User: An arginine on a helix of the target, the putative damage-inducible protein DinB from Bacillales, meets aromatic and acidic side chains of my nanobody. What surrounds it?

Target: MLSTDLLLREFTEEVKTTRRVLQCIPEEKLSWTPHPKSLSLGQLAYHVAVIPGELAMFLSELTREVPSVPFPEATSLSELLSALDRSEATATAQLSAWGEDDLMAEWKMVQGDQTIIAVPRIVMMRSILFNHWYHHRGQILVYLRLLDVPVPAVYGSSADENPF

Starting nanobody: QVQLQESGGGLVQPGGSLRLSCAASGRILSPAVISWFRQAPGKEREFVATAGWSKDVTFYADSVQGRFTVSRDNAKNTVYLQMNSLKPEDTAVYYCAIDQPYKSIRLAHYWGQGTQVTVSS

Folding the sequences together gives this model.
């Protein structure tokens, strides 16, 4: 049985990890970027904070128009943590409300009258919510290293932190 | 722009009840999520409950599960937080917040001003 309980348990643990990572961010470096073509630390961190709530809401309707995806820059740690709190609340509520039929329901992304994507909702949840979230969270760790900030252990030790 | 106004706070004895209201005005879009948070003196703001765009999209913090109920009156653009079996540790300023669609994948977010709840023995 495809279980929303397993997804909710995964989310609950991963948001704790994400909060630990965001708490390491040096507030004075939020405008810093590793390269002119890269997101600033504040843009990347904000994106990581809001992915769960935004994507849970985006996926809650069975058909959505292709969205634009701007990258606003957070200007304080308080802003990041507040955004994560709201994101957690929204995502948790939505994940708690879905059953197996909801996860297997066909979800569509359209552009005008053209269907761009049509797959079971769970496929999108795994890709653009969960995997996407971890992908960008991993980028934050690299940013922290480049800024000489101690890097927290995530899925194992870092050079700065041994979880054992 | 959306404005949120909480009301219904006050002083109550342990075991008592209060009903908070969060009235939303301005351009309310769908789907919109309204959440309750609270902040006790000297503590960080913490999550209490969420009212999604439908009655099936609700969630509660463990500390309030079974005691608090969130409900929504779309005709009045108002969300309610019914708080029963109140404890001294429920003493806090209660805030509502709304997250709703905007022009993009991003959500527009607004906070209310807060309403004080005091549970004293």
């Amino acid at each position: 049985m495809l279980s929303t309980d397993l997804l909710l348990r995964e989310f609950t643990e991963e948001v704790k990890t994400t909060r630990r990572v965001l708490q390491c961010i040096p507030e004075e470096k939020l405008s810093w970027t590793p390269h002119p073509k890269s997101l600033s630390l504040g843009q990347l961190a904000y994106h990581v904070a809001v992915i769960p709530g935004e994507l849970a809401m985006f996926l809650s309707e069975l058909t959505r128009e292709v969205p634009s995806v701007p990258f606003p820059e957070a200007t304080s740690l308080s802003e990041l943590l507040s955004a994560l709190d709201r994101s957690e609340a929204t995502a948790t509520a939505q994940l708690s409300a879905w059953g197996e039929d909801d996860l297997m329901a066909e979800w569509k992304m359209v552009q005008g009258d053209q269907t761009i994507i049509a797959v079971p909702r769970i496929v999108m949840m795994r890709s653009i919510l969960f995997n996407h979230w971890y992908h960008h969270r991993g980028q934050i760790l690299v940013y922290l290293r480049l800024l000489d900030v101690p890097v927290p252990a995530v899925y194992g030790s870092s050079a700065d932190e041994n979880p054992f | 722009q959306v404005q949120l106004q909480e009301s219904g706070g006050g002083l109550v004895q342990p075991g008592g009840s209060l009903r908070l209201s969060c009235a939303a005005s301005g351009r309310i879009l769908s789907p919109a999520v309204i959440s309750w948070f609270r902040q006790a003196p000297g503590k960080e703001r913490e999550f209490v409950a969420t009212a999604g765009w439908s009655k099936d999209v609700t969630f509660y913090a463990d500390s309030v599960q079974g005691r608090f109920t969130v409900s929504r009156d779309n005709a009045k653009n108002t969300v309610y937080l019914q708080m029963n079996s109140l404890k001294p540790e429920d003493t806090a300023v209660y805030y509502c917040a709304i997250d709703q669609p905007y022009k993009s994948i991003r959500l527009a977010h607004y906070w209310g001003q807060g309403t004080q709840v005091t549970v004293s023995s």

Reply: That is DinB's R86, which touches nanobody F37 and H109 and forms a salt bridge with nanobody D99, numbering sequentially along each chain. The nanobody's CDR2 loop lies against target T92 and A93, while CDR3 reaches target E54, M57 and the loop around S68. All structures and binding effects here are computed predictions, not experimental findings.

User: Suppose someone swaps in P101F, I105M and R106A. Is that an upgrade for binding?

Reply: No, a large predicted downgrade. Originally, nanobody P101 touches target M57, I105 nestles against target F58, P67 and V69, and R106 forms a salt bridge with target E54. The mutant cannot be placed reliably, and no single mutation can be blamed.

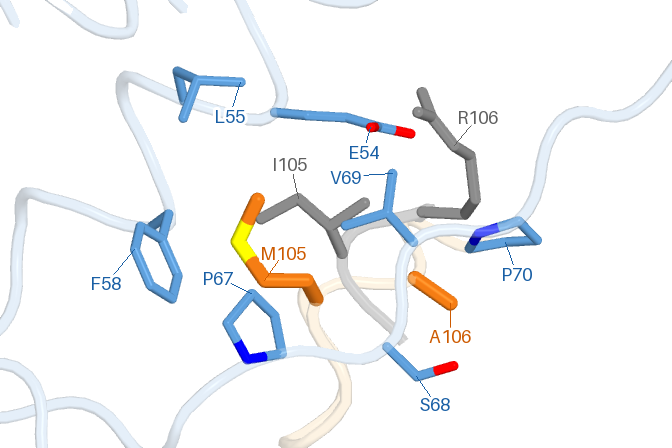
I105M and R106A near target E54, F58 and P70, with old side chains gray, new ones orange and target residues blue. Dashes in these pictures mark polar contacts in a single prediction; only those that persist from model to model count as bonds in the text.

User: Characterise the binding outcome of D99E.

Reply: Improved binding is predicted, making this the best design so far. The CDR3 glutamate keeps the salt bridge to target R86, rests against that residue and hydrogen-bonds to target T90, plausibly thanks to its longer reach. Nearby, nanobody S104 gains hydrogen bonds to target R64 and S68, while nanobody I105 and R106 lose some contacts. E99 carries forward.

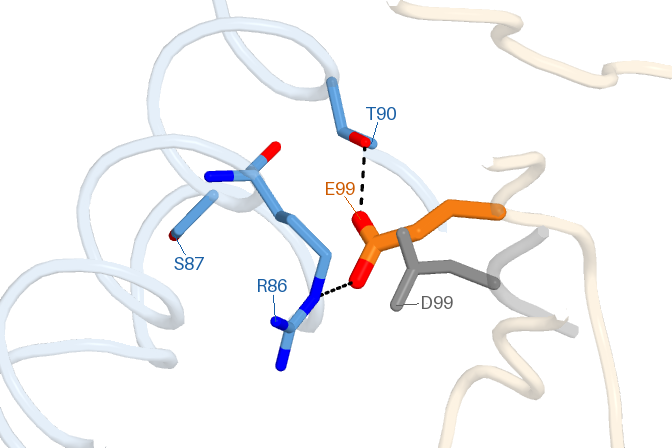
D99E beside target R86, S87 and T90.

User: Give a verdict on P31S: tighter, looser or the same?

Reply: Much looser, as modelled. The CDR1 proline lies against target M57, and with serine no dependable binding arrangement emerges. This design may rely on proline's nonpolar contact or its stiffness.

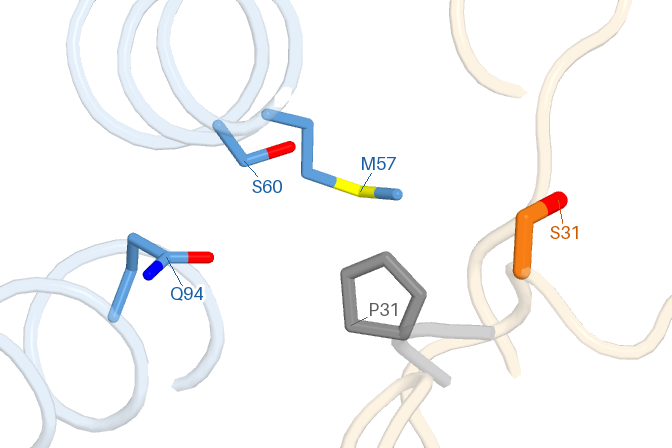
P31S beside target M57, S60 and Q94.

User: Would swapping in F59Q be an upgrade?

Reply: No, a large downgrade is expected. This CDR2 phenylalanine has no consistent target contact in the best design so far, yet glutamine leaves the complex uncertain. The contacts don't explain why.

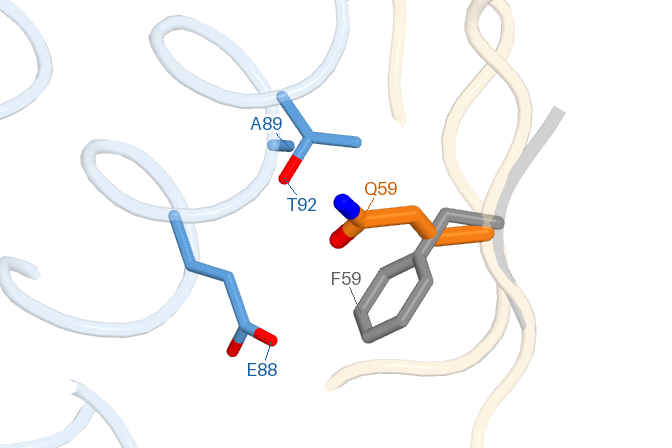
F59Q laid onto the earlier pose, near target E88, A89 and T92.

User: How would you characterise P31T?

Reply: Predicted binding is greatly impaired. Threonine replaces the proline ring that meets target M57, and the nanobody has no clear placement. Neither small polar replacement suits this design as a lone mutation.

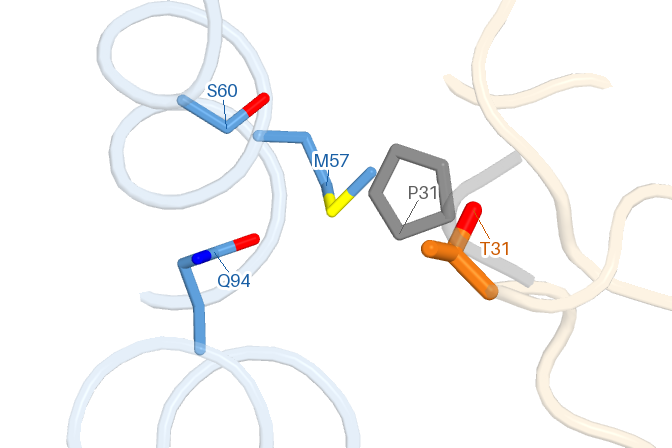
P31T beside target M57, S60 and Q94.

User: Is L107I tighter, looser or the same?

Reply: Far looser, by prediction. Like leucine, this CDR3 isoleucine touches target E54 and M57. It adds target G53, and nanobody P31 reaches target E61, so lost contacts are no explanation. Branching closer to the backbone might strain the loop.

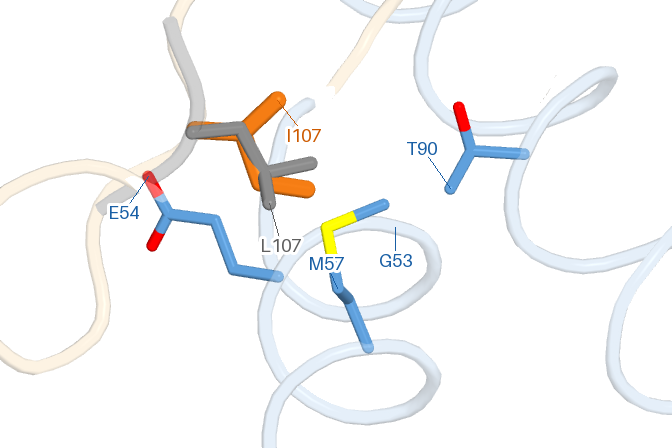
L107I among target G53, E54 and M57.

User: Suppose S35T goes in. An upgrade?

Reply: No, more of a wash in the predictions. The CDR1 serine grazes target A89, and threonine, with its extra methyl, makes fuller contact without evident benefit. S35 stays.

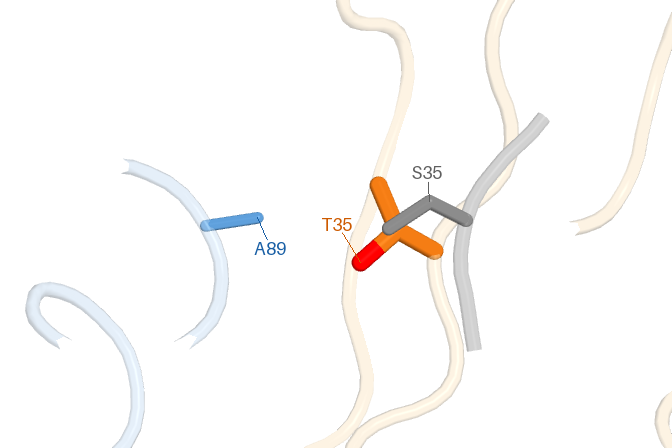
S35T beside target A89.

User: Characterise the outcome of V33H.

Reply: Severely impaired binding is predicted. The CDR1 valine fits against target T90 and A93, whereas histidine yields no trustworthy complex. A larger, polar ring probably fits poorly so near the helix.

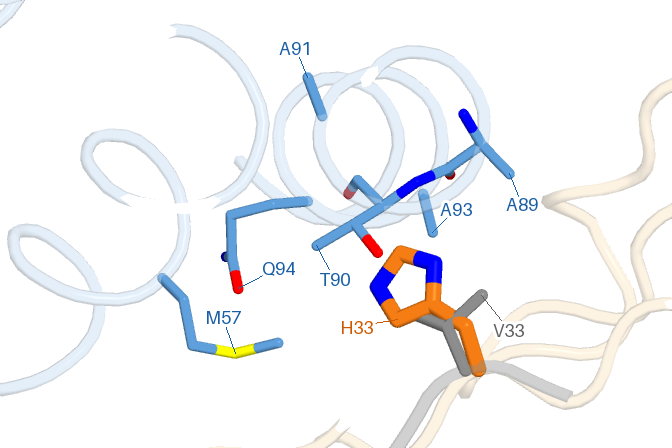
V33H laid onto the earlier pose, near target T90 and A93.

User: Your verdict on F59L, E99T and P101G together?

Reply: Much looser in the model, with no settled placement. Threonine lacks the charge that pairs nanobody E99 with target R86, and glycine removes the proline ring touching target M57. Either could hurt, but their effects cannot be separated from each other or from F59L.

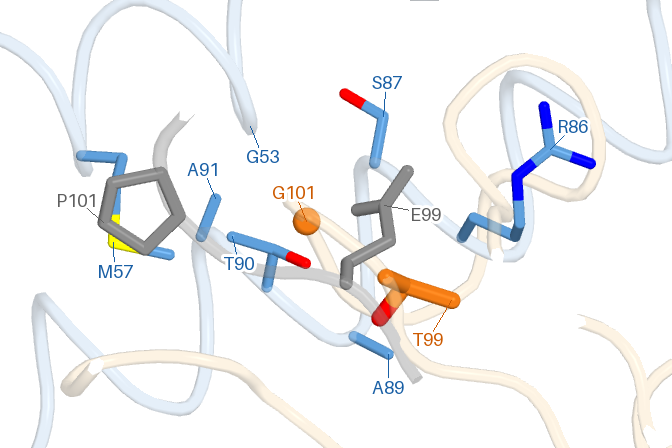
E99T and P101G laid onto the earlier pose, near target M57, R86 and T90.

User: Would P31T, E99D and S104T make an upgrade?

Reply: No, a steep predicted downgrade, leaving the binding geometry unresolved. These positions otherwise contact target M57, R86, T90, R64 and S68. Threonine at 31 and aspartate at 99 are each already disfavored, so this says little about S104T.

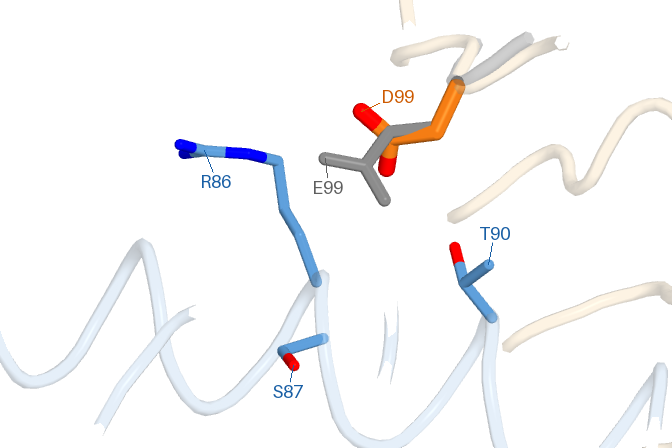
E99D laid onto the earlier pose, near target R86 and T90.

User: What is the binding outcome of S104W?

Reply: Computed binding is badly impaired. Nanobody S104 hydrogen-bonds through its backbone to target R64 and through its hydroxyl to target S68's backbone. Tryptophan, which gives no reliable complex, lacks that hydroxyl and may crowd the target loop.

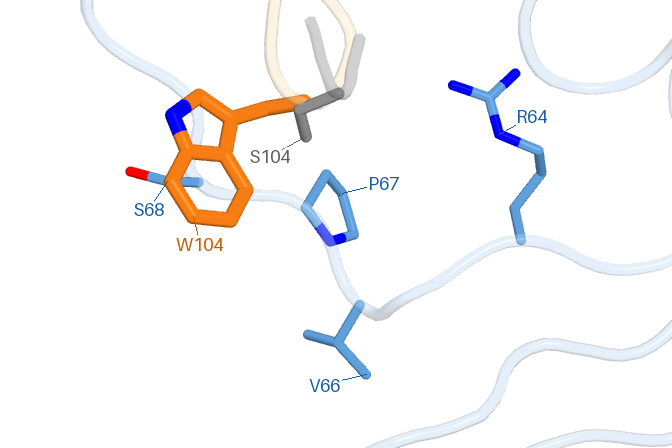
S104W beside target R64, P67 and S68.

User: Tighter, looser or the same with L107H?

Reply: Much looser is the prediction. Histidine keeps leucine's contacts with target E54 and M57 and adds a backbone hydrogen bond to that glutamate. Some packing appears elsewhere, but nanobody V33 loses target T90 and nanobody S104 loses its bond to target R64. Together with isoleucine's result, this suggests that leucine's particular shape matters.

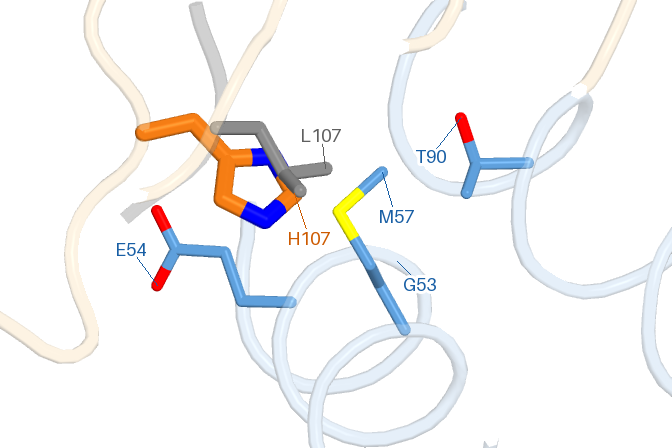
L107H among target E54, M57 and T90.

User: Suppose someone tries W53Y. Is it an upgrade?

Reply: No, a major downgrade as modelled. The CDR2 tryptophan leans on target Q94, and tyrosine keeps that contact while adding a hydrogen bond to it. The contacts leave the decline unexplained.

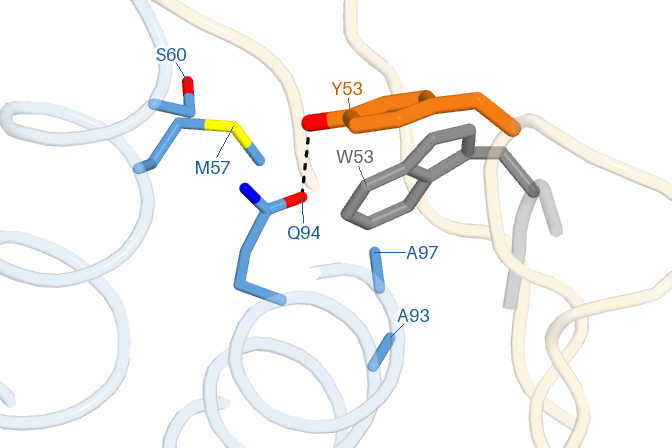
W53Y near target S60, Q94 and A97.

User: Characterise binding with V57L.

Reply: Impaired, according to the prediction. The CDR2 valine touches target A93 and S96, while leucine meets target A97 instead. The longer side chain may sit less snugly on the helix, and V57 stays.

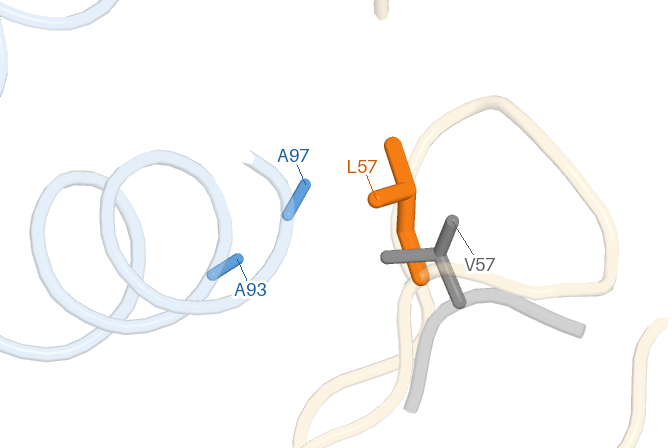
V57L near target A93 and A97, with the old binder laid onto the new pose.

User: And the verdict on G52L?

Reply: Much tighter predicted binding, so L52 joins E99 in the best design so far. The CDR2 glycine only skims target A93, whereas leucine presses against it, probably filling space above the small alanine. Nanobody T50 also gains contact with target T92 and a hydrogen bond to target A89's backbone, although nanobody R106 loses its salt bridge to target E54.

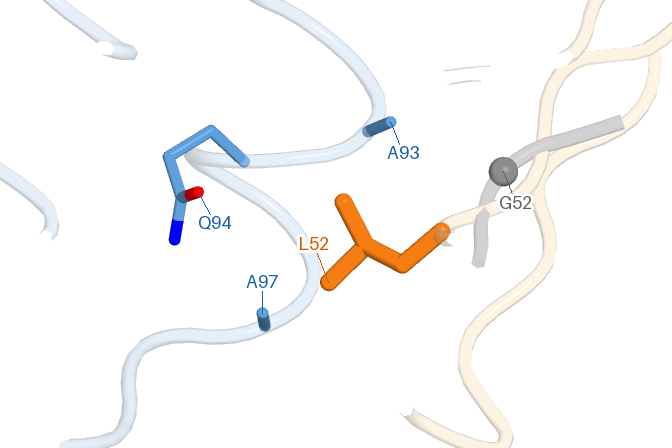
G52L beside target A93, Q94 and A97.

User: Would swapping in L52W, S104E and R106P be an upgrade?

Reply: No, a large computed downgrade, with no credible placement. The replaced residues contact target A93, R64, S68 and P70. Tryptophan could crowd the helix, glutamate lacks serine's hydroxyl, and proline could distort CDR3, but their separate effects are unknown.

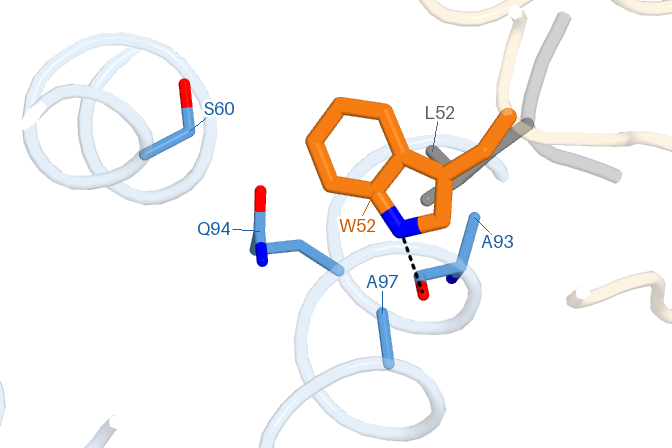
L52W near target A93, Q94 and A97.

User: Characterise the outcome of P31S, L52P and R106T.

Reply: Predicted binding improves, and all three carry forward into the best design so far. Nanobody P52 touches target A97 as well as A93, and T106 preserves arginine's contact with target P70. Nanobody S31 only brushes target M57 and nearby residues. Elsewhere, nanobody F47, F59 and P101 gain contacts while V57 loses some. P31S is unfavorable alone in an earlier design, so its effect may depend on its surroundings, and no single mutation earns the credit.

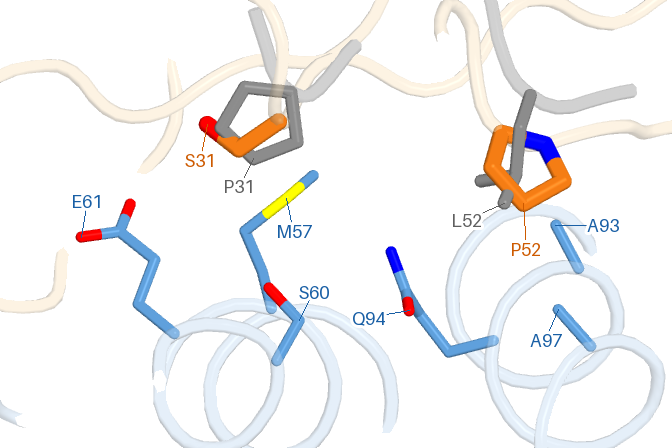
P31S and L52P near target M57, A93 and A97.

User: Give a verdict on V33H, K55M and S104Y.

Reply: Far looser, as predicted, and the complex is uncertain. Nanobody K55 hardly reaches target A97, but V33 sits against target T90 and A93, and S104 bonds to target R64 and S68. The result echoes V33H and S104W alone, without isolating a cause.

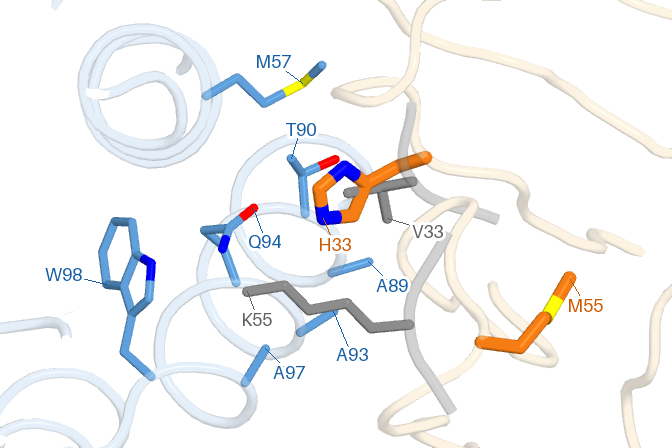
V33H and K55M near target T90, A93 and A97.

User: Which design is best overall?

Reply: The one carrying P31S, G52P, D99E and R106T, predicted to bind far better than the start and modelled with a confident interface.

Its sequence: QVQLQESGGGLVQPGGSLRLSCAASGRILSSAVISWFRQAPGKEREFVATAPWSKDVTFYADSVQGRFTVSRDNAKNTVYLQMNSLKPEDTAVYYCAIEQPYKSITLAHYWGQGTQVTVSS

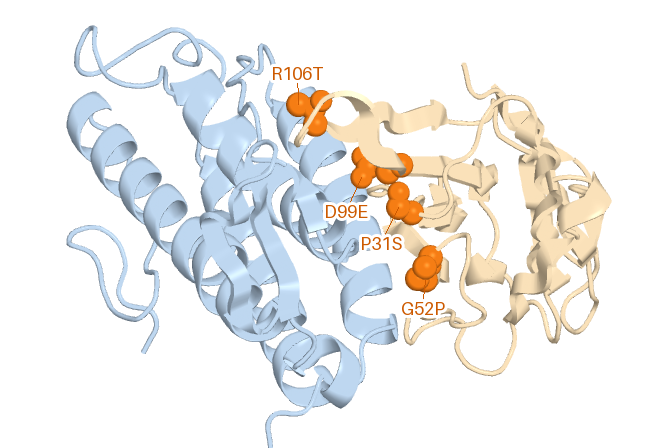
The whole final complex, with the target pale blue, the binder pale orange and side chains that differ from the start as orange spheres.

User: What does this target want from a binder?

Reply: The predictions favor an acid with reach at nanobody position 99, where glutamate engages target R86 and T90, while nanobody H109 and W111 also lie against that arginine. Along the target helix from A89 to A97, they favor close, mostly nonpolar packing from nanobody V33, F37, F47, T50 and F59, with leucine or proline rather than glycine at 52.

In CDR3, they favor P101 and L107 against target M57, hydrophobic I105 against target F58, P67 and V69, and a small hydrogen-bonding serine at 104 for target R64 and S68. The salt bridge from nanobody position 106 appears dispensable.

They disfavor bulky rings at nanobody positions 33 and 104, and the mutations W53Y, V57L, F59Q, L107I and L107H. Replacing nanobody P31 fares well only alongside other mutations. Even a conservative swap that adds a contact can weaken predicted binding here.